Designing a nanobody against a Bacteroidota cyclomaltodextrinase-domain protein

The target is a cyclo-malto-dextrinase C-terminal domain-containing protein from Bacteroidota.

Target sequence, possibly a single domain: MKHYVLQKGVYVYERYLDNKNILVFMNGTSNDVEINLDRYAESIKNRQSGKDVISGRTVSLDNTLKLSPKEILILE

Starting nanobody, numbered sequentially rather than by an antibody scheme: QVQLVESGGGLVQPGGSLRLSCAASGFTISNNLMSWVRQAPGEGFEWVSSILRDGLILDGDSAKGRFTTSRDDAKNTLYLQMSNLQPEDTGVYYCATVRLRNPRNRYYSWGQGTQVTVSS

Computed backbone of the complex, before any changes:
Amino acid sequence: MKHYVLQKGVYVYERYLDNKNILVFMNGTSNDVEINLDRYAESIKNRQSGKDVISGRTVSLDNTLKLSPKEILILE
Amino acid sequence: QVQLVESGGGLVQPGGSLRLSCAASGFTISNNLMSWVRQAPGEGFEWVSSILRDGLILDGDSAKGRFTTSRDDAKNTLYLQMSNLQPEDTGVYYCATVRLRNPRNRYYSWGQGTQVTVSS
């Protein structure tokens, strides 16, 4: 399992489960943040998209990711 | 009205155990993603674990095989069983959920937190 500190209060965790790479993004701040994914870990950079486990929607990981205040986003 | 109330924190010696509870009202926890998050003094928030609607549990790095997340649907309560606690586990532990307003809008609710202190 890997985790990364993207900026103060904004984190990403990677967990492998049953041949799936699950990403957990957390914005622990009180502000909206927009993260440029091109500059971060290879596992995130090599992944084009993920499925939001809450909504079932596909979330693109090929450029930037917006996270609302206190958001926990889980992509499978 | 959605409420999350954490309890069960306290002072414990290294190697000890605690069971945290998160009583939920205003929604059904089994229909929602539920998470535990912690914050050490002077630090940012750290994701501890989540339990998905289908019951799948995702553990963060801090679990290290020591923390077990569960829920009791009849009591509408989320639990975190912590064992072999160490000083680095000290912090405020929050229960959190996300609910859909619609496919593009999500509500995030956090409880007030419960303090866990691990000290000799």

All structures and changes in binding described here are computational predictions, and none has been checked by measurement.

1. With the starting nanobody as the template, what does Val98Thr in CDR3 do? Computed binding goes up. Valine rests against target Ile54, whereas threonine forms a hydrogen bond with the backbone of target Ile72. The two side chains have nearly the same shape, so the gain probably comes from a hydroxyl that can reach a polar backbone group on this strand. The variant becomes the template, the running best on which further edits are made.

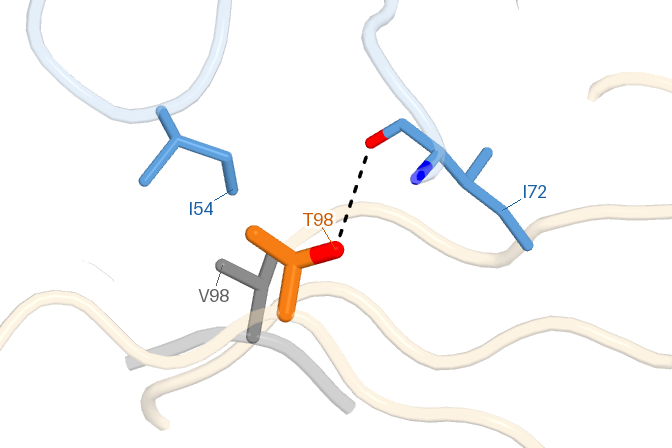
Val98Thr near target Ile54 and Ile72, with the old side chain in gray, the new one in orange and target residues in blue. Throughout, dashed lines are the polar contacts of just the one model drawn; the text goes by what most predictions agree on, which may be fewer bonds.

2. How does Pro103Gly, further along CDR3, fare? It is predicted to be harmless, with no real gain. Binder Pro103 makes a backbone hydrogen bond to target Arg57, while glycine holds no lasting contact. Neither that bond nor proline's rigidity appears essential. The template keeps proline.

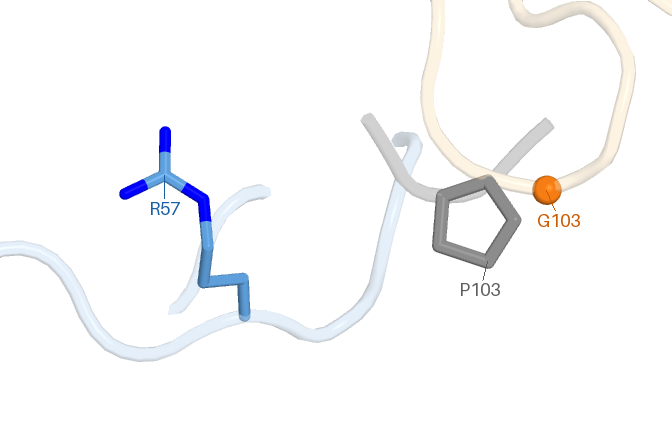
Pro103Gly beside target Arg57.

3. What follows from Leu33Glu in CDR1? The design ranks worse. Leucine lies against target Ile54 and Ile74, and glutamate keeps neither contact. Binder Thr98 also loses its bond to target Ile72, although binder Trp110 now touches that residue. A carboxylate is costly to remove from water, and isoleucine side chains offer it nothing in return, which likely explains the decline. Leucine stays.

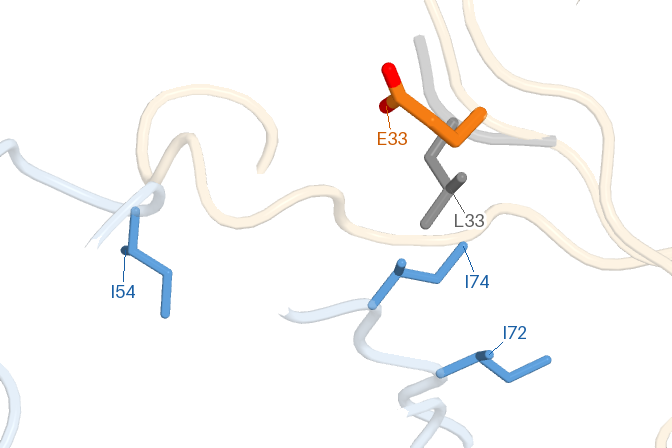
Leu33Glu with target Ile54, Ile72 and Ile74.

4. What is the effect of Asp59Ile/Thr98Ile/Leu100Ile, spanning CDR2 and CDR3? It is predicted to be very damaging. In the template, binder Asp59 has a backbone hydrogen bond with target Arg15, binder Thr98 bonds to target Ile72, and binder Leu100 covers target Ile54 and Ser55. The variant cannot be placed reliably on the target. Losing the hydroxyl at 98 is a plausible cause, but the edits cannot be separated, and all are dropped.

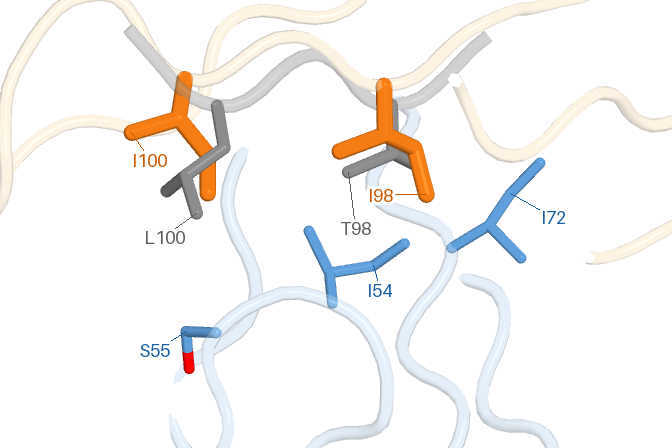
Leu100Ile and Thr98Ile near target Ile54, Ser55 and Ile72.

5. What about Thr98Ser alone? It is predicted to be tolerated, ranking about level with the template. Serine preserves the hydrogen bond to the backbone of target Ile72, and binder Trp110 gains contact with the same residue. This suggests that threonine's hydroxyl matters more here than its methyl group. Without a clear gain, threonine remains.

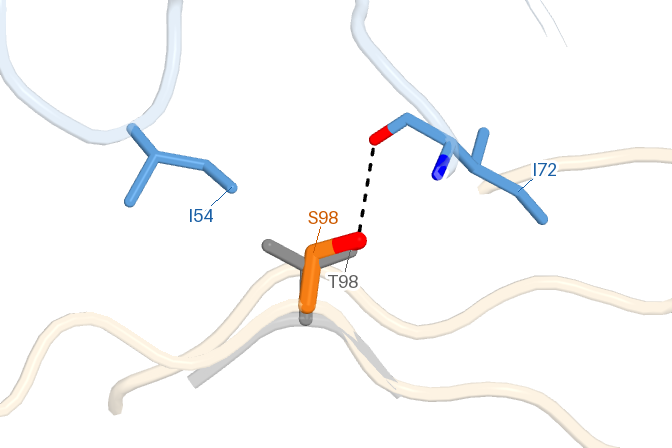
Thr98Ser next to target Ile54 and Ile72.

6. How does Ser35Leu/Arg53Ser/Leu100Pro, with an edit in each CDR, compare? Computed binding is essentially unchanged. Binder Leu35 packs against target Ile72, which serine only grazed. Position 53 gives up its hydrogen bond to the backbone of target Ile54 and merely brushes target Met1, while position 100 loses target Ile54 and Ser55. New packing may offset the losses, but the nanobody also sits differently, so these edits need not suit the original arrangement. The template stands.

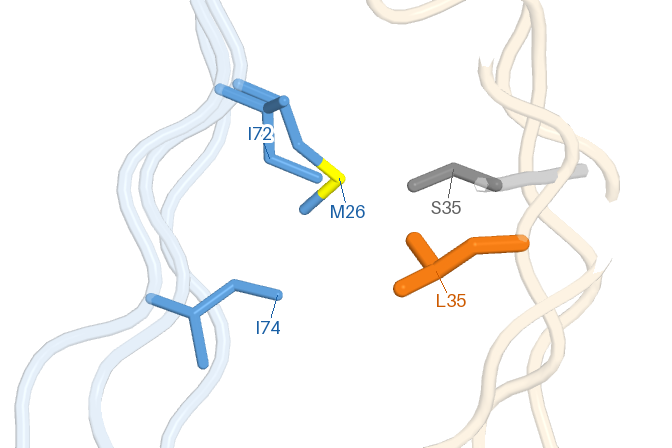
Ser35Leu among target Met26, Ile72 and Ile74.

7. Where does Ser35Arg/Arg53Lys/Arg104Asn rank? It ranks far worse. Before the edits, binder Ser35 sits at the edge of target Ile72, binder Arg53 bonds to the backbone of target Ile54, and binder Arg104 lies near the similarly charged target Arg57. Afterwards there is no trustworthy model of the complex. A long, charged side chain beside the isoleucine could outweigh any relief of repulsion, though no edit is isolated. None is kept.

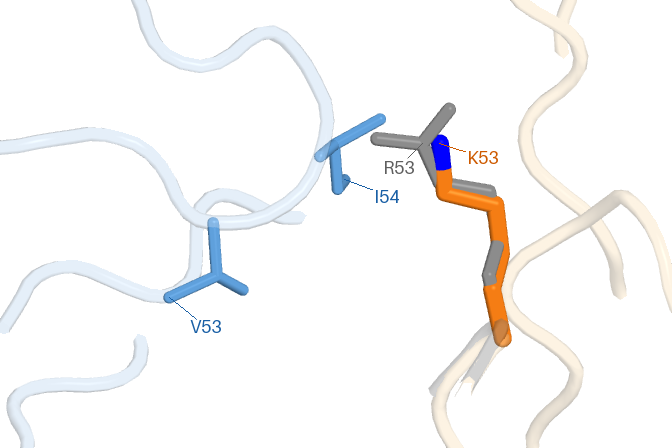
Arg53Lys by target Val53 and Ile54.

8. What happens with Leu52Tyr/Arg104Gly? The pair is expected to help. In CDR2, leucine scarcely reaches target Val53 and Ile74, whereas tyrosine packs against both and hydrogen-bonds to target Glu76. Glycine at 104 has no stable contact but removes a positive charge near target Arg57. In the binder's framework, Phe45 gains packing with target Tyr11 and a backbone hydrogen bond with target Tyr13, and Trp47 reaches target Met1. Fuller hydrophobic coverage and reduced repulsion could each contribute. Both edits enter the template.

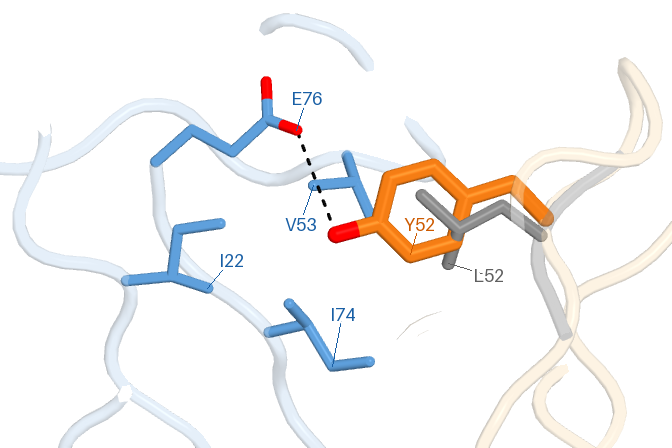
Leu52Tyr with target Ile22, Val53, Ile74 and Glu76.

9. How does the design respond to Leu33Tyr/Ser50Gly/Thr98Ser? Computed binding goes down sharply. Binder Tyr33 still meets target Ile54 and Ile74, but position 50 loses its light touch on Ile74, and position 98 trades its bond to target Ile72 for a glancing contact with Ile54. Binder Phe45 shifts from target Tyr11 to Met26, while binder Trp47 and Tyr52 lose target Met1 and Ile74, respectively. Since serine kept the bond in trial 5, the bulkier ring or the glycine may be unsettling the fit. The template is unchanged.

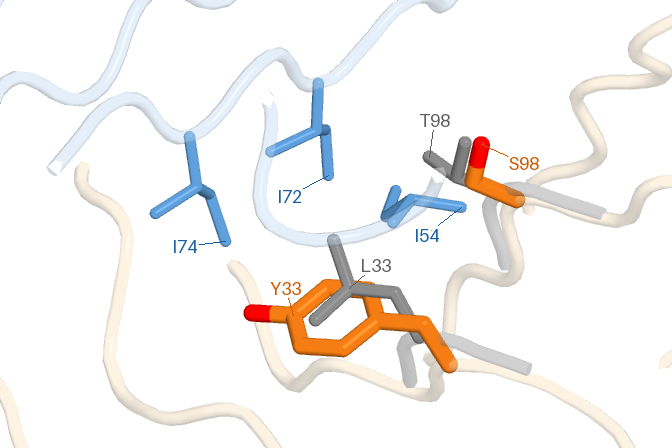
Leu33Tyr and Thr98Ser near target Ile54, Ile72 and Ile74.

10. What does Ser35Asp do by itself? It is predicted to be very harmful. Serine lies just within reach of target Ile72, and with aspartate no dependable binding arrangement emerges. The likely problem is charge beside a hydrophobic side chain. That reading also fits the variant carrying arginine here and the tolerated, though repositioned, leucine variant. Even a residue with little contact can be sensitive to replacement. Serine is retained.

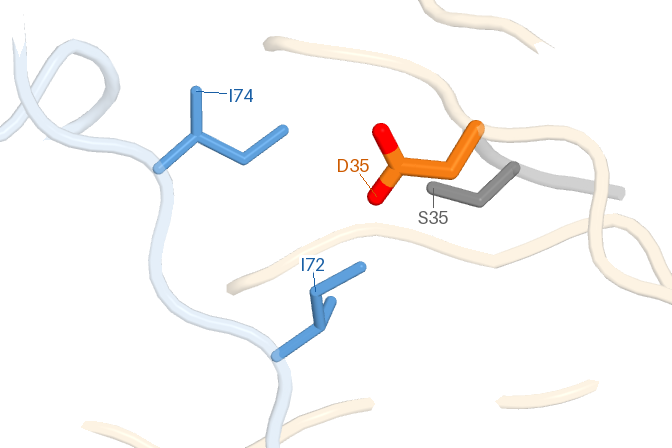
Ser35Asp beside target Ile72 and Ile74.

11. What comes of Ser50Lys/Tyr108Trp? The combination is expected to hurt badly. Binder Ser50 skims target Ile74, while binder Tyr108 in CDR3 lies along target Ser68, Lys70 and Glu71 and hydrogen-bonds to the glutamate. The variant's contacts are too uncertain to read. Lysine may crowd a charge against a nonpolar surface, and tryptophan replaces the phenol with a larger ring lacking its hydroxyl. Either could be responsible, and neither is adopted.

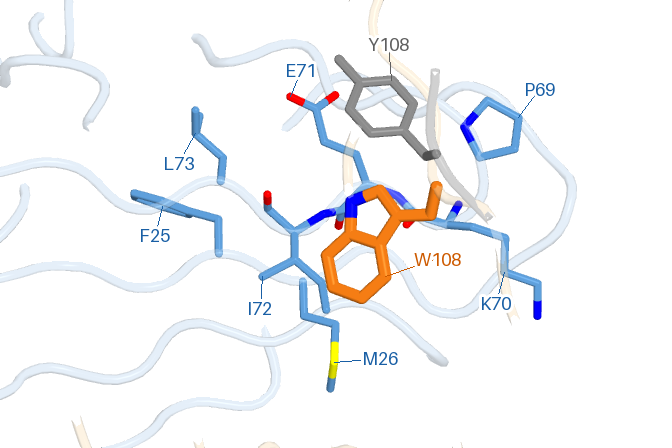
Tyr108Trp laid onto the template's pose, near target Met26, Lys70, Glu71 and Ile72.

12. How does Ser35Gly/Leu58Trp/Tyr108Leu perform? It ranks much worse than the template. Binder Leu58 in CDR2 normally nestles among target Arg15, Ile22 and Ile74, where tryptophan may be too large. Leucine at 108 cannot reproduce tyrosine's bond to target Glu71, and glycine at 35 removes the small side chain near target Ile72. With no reliable structure for the complex, these remain possibilities. The edits are discarded.

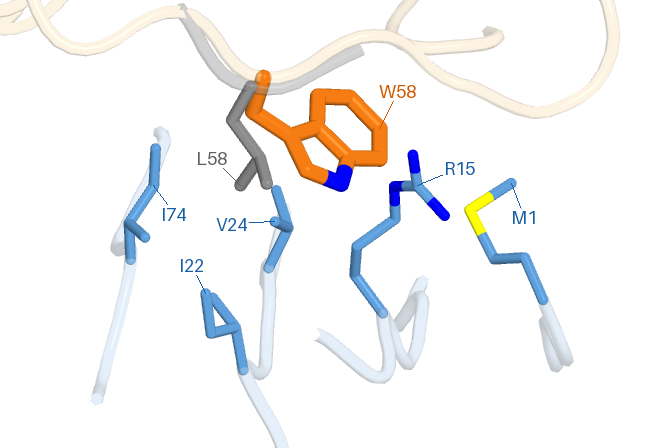
Leu58Trp superimposed on the template's pose, with target Arg15, Ile22, Val24 and Ile74.

13. What is predicted for Asp59Tyr/Ala96Leu/Tyr108Gln? Computed binding goes down steeply. In the template, binder Asp59 makes its backbone bond with target Arg15, binder Ala96 lightly touches target Ile72, and binder Tyr108 covers the stretch around target Lys70 and Glu71. No convincing placement is found for the variant. Leucine may overfill the space at 96, and glutamine, though able to hydrogen-bond, lacks a broad aromatic face. The blame cannot be apportioned, and the template holds.

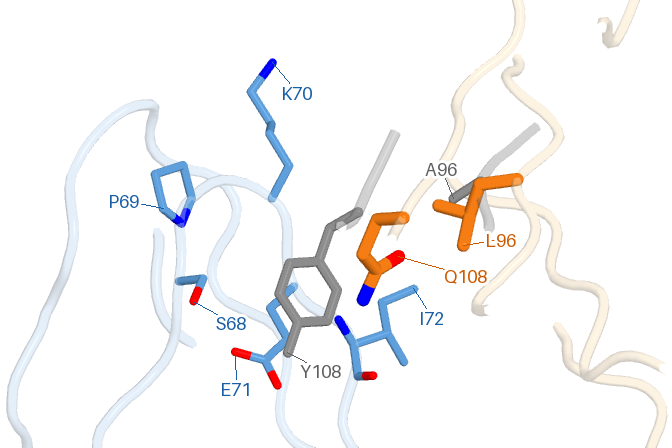
Tyr108Gln and Ala96Leu along target Ser68 through Ile72.

14. What does Thr98Ser/Tyr108Leu yield? It is predicted to be severely damaging. The original residues hydrogen-bond to target Ile72 and Glu71, respectively, and the new ones cannot be located with confidence. Because Thr98Ser alone was tolerated on an earlier template, suspicion falls mainly on the loss of tyrosine's ring and hydroxyl, although the edits may interact. Neither is carried forward.

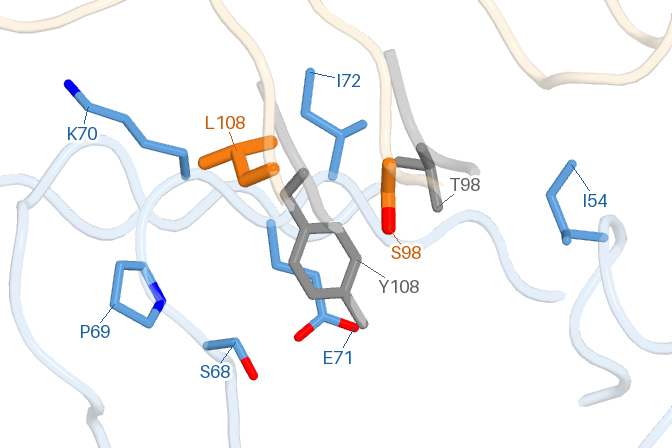
Tyr108Leu and Thr98Ser overlaid on the template's pose, with target Ile54 and Ser68 through Ile72.

15. How does Asn32Gly/Arg99Tyr/Gly104Arg turn out? It is predicted to be advantageous. Binder position 32 only grazes target Ile54 before and after, and positions 99 and 104 have no persistent target contact in either design. Binder Phe45 even loses its backbone bond to target Tyr13, so the contacts do not explain the gain. Arginine returns to 104 without its earlier close approach to target Arg57, showing that glycine is not required there. All three edits join the template.

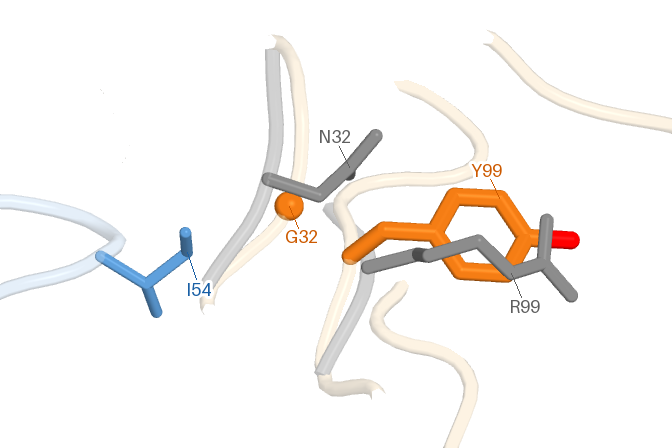
Asn32Gly and Arg99Tyr shown with target Ile54.

16. What results from Ser50Arg/Arg104Lys/Tyr108Phe? The variant ranks far worse. Its position on the target is uncertain, leaving only the old contacts as a guide. Binder Arg104 has no steady partner, but arginine at 50 would bring bulk and charge to where serine brushes target Ile74. Phenylalanine keeps the ring at 108 while losing the hydroxyl suited to target Glu71. As in trial 11, the effects at 50 and 108 are entangled. The template stays.

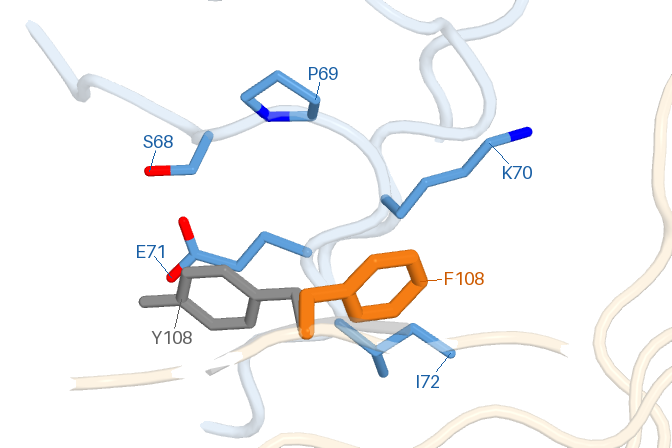
Tyr108Phe placed on the template's pose, alongside target Ser68 through Ile72.

17. And Asp59Glu/Tyr108Trp? This pair is expected to hurt greatly. The template's backbone bond from 59 to target Arg15 and its contacts from 108 to target Ser68, Lys70 and Glu71 cannot be followed into the variant, which has no credible docked model. Glutamate preserves the charge at 59, making tryptophan a natural suspect. However, every variant altered at 59 has also fared poorly, so that edit cannot be cleared. Both are set aside.

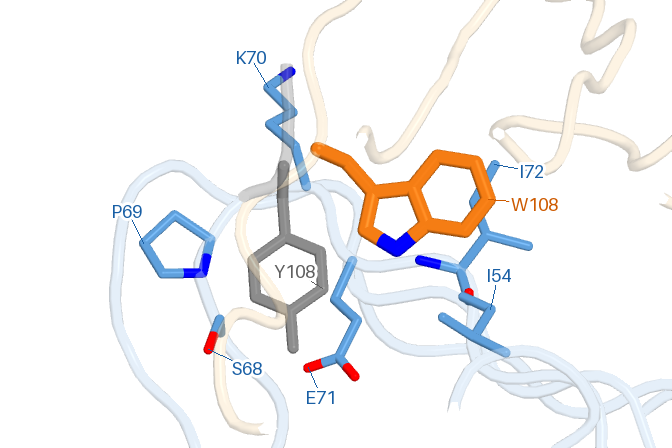
Tyr108Trp with target Ile54 and Ser68 through Ile72.

18. What does removing a hydroxyl through Tyr52Phe do? Computed binding goes down by a large margin. Phenylalanine still rests on target Val53 and Ile74, but binder Trp47 loses contact with target Arg15, and binder Leu58 with target Ile74. The bond to target Glu76 seen in trial 8 is not a steady feature of the current template, so its loss is a doubtful explanation. The hydroxyl may instead help position the ring and its neighbors. Tyrosine stays.

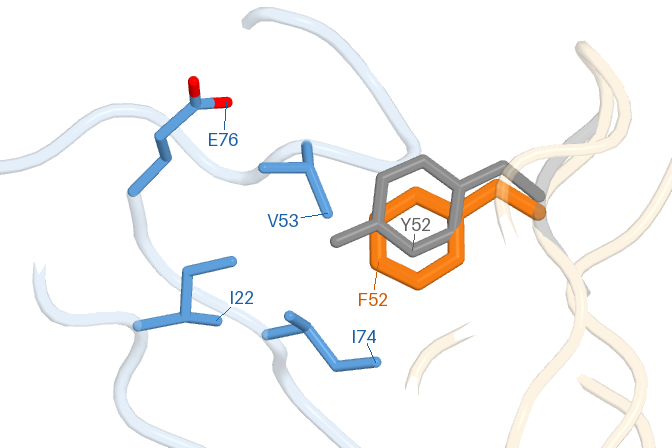
Tyr52Phe among target Ile22, Val53, Ile74 and Glu76.

19. How does Tyr52Arg/Leu58Ala/Tyr108Asp compare with the template? It is predicted to be highly harmful. No reliable complex is obtained, but the old contacts suggest several reasons. Arginine replaces a ring lying on target Val53 and Ile74, alanine is probably too short to span target Arg15, Ile22 and Ile74, and aspartate brings a negative charge toward target Glu71. Their separate effects are unknown, and none is kept.

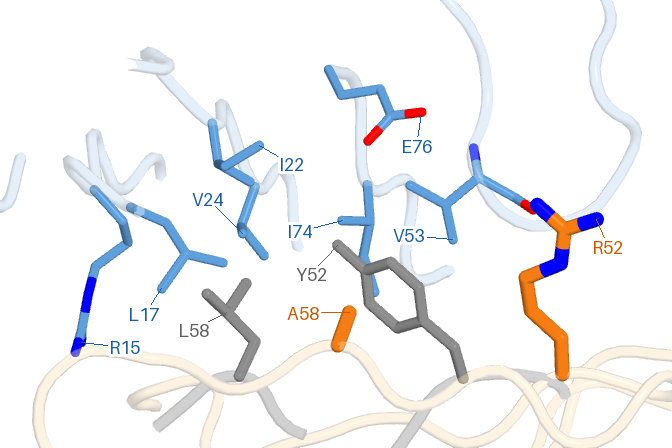
Tyr52Arg and Leu58Ala near target Arg15, Ile22, Val53, Ile74 and Glu76.

The best design overall is the template from trial 15, which ranks far better than the start and has a confidently predicted interface. It carries Asn32Gly/Leu52Tyr/Val98Thr/Arg99Tyr, with position 104 back at its original arginine.

Final sequence: QVQLVESGGGLVQPGGSLRLSCAASGFTISNGLMSWVRQAPGEGFEWVSSIYRDGLILDGDSAKGRFTTSRDDAKNTLYLQMSNLQPEDTGVYYCATTYLRNPRNRYYSWGQGTQVTVSS

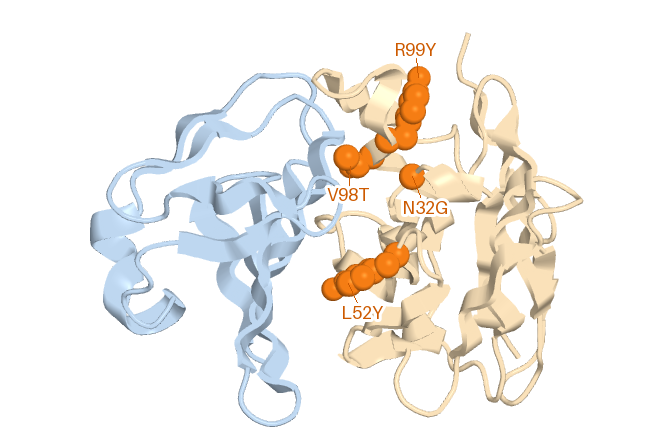
The whole final complex, with the target in pale blue, the binder in pale orange and the side chains that differ from the start as orange spheres.

The predictions favor a binder that covers the target's hydrophobic strands and adjoining loop with nonpolar and aromatic side chains. Binder Leu33, Tyr52 and Leu58 surround target Ile74 and extend to Ile54, Val53 and Ile22, with tyrosine strongly preferred over phenylalanine at 52. The binder's framework residues Val37, Phe45, Trp47 and Trp110 cover the surface around target Tyr11, Tyr13, Met26 and Gly28, though no trial tests them.

Among polar contacts, the predictions favor a small hydroxyl side chain at binder position 98, with threonine the safer choice, to meet the backbone of target Ile72. They also support keeping binder Tyr108 against target Glu71 and binder Asp59 beside target Arg15, although both were changed only alongside other edits. Binder Arg106 adds an untested salt bridge to target Asp52. Binder Pro103 appears replaceable, as do Arg53 and Leu100 in one differently seated variant.

The clearest thing to avoid is charge facing the target's isoleucines, at binder positions 33 and 35 and probably 50. Extra bulk at 33, 58 or 96 also looks risky for predicted binding, though that evidence comes only from combined edits.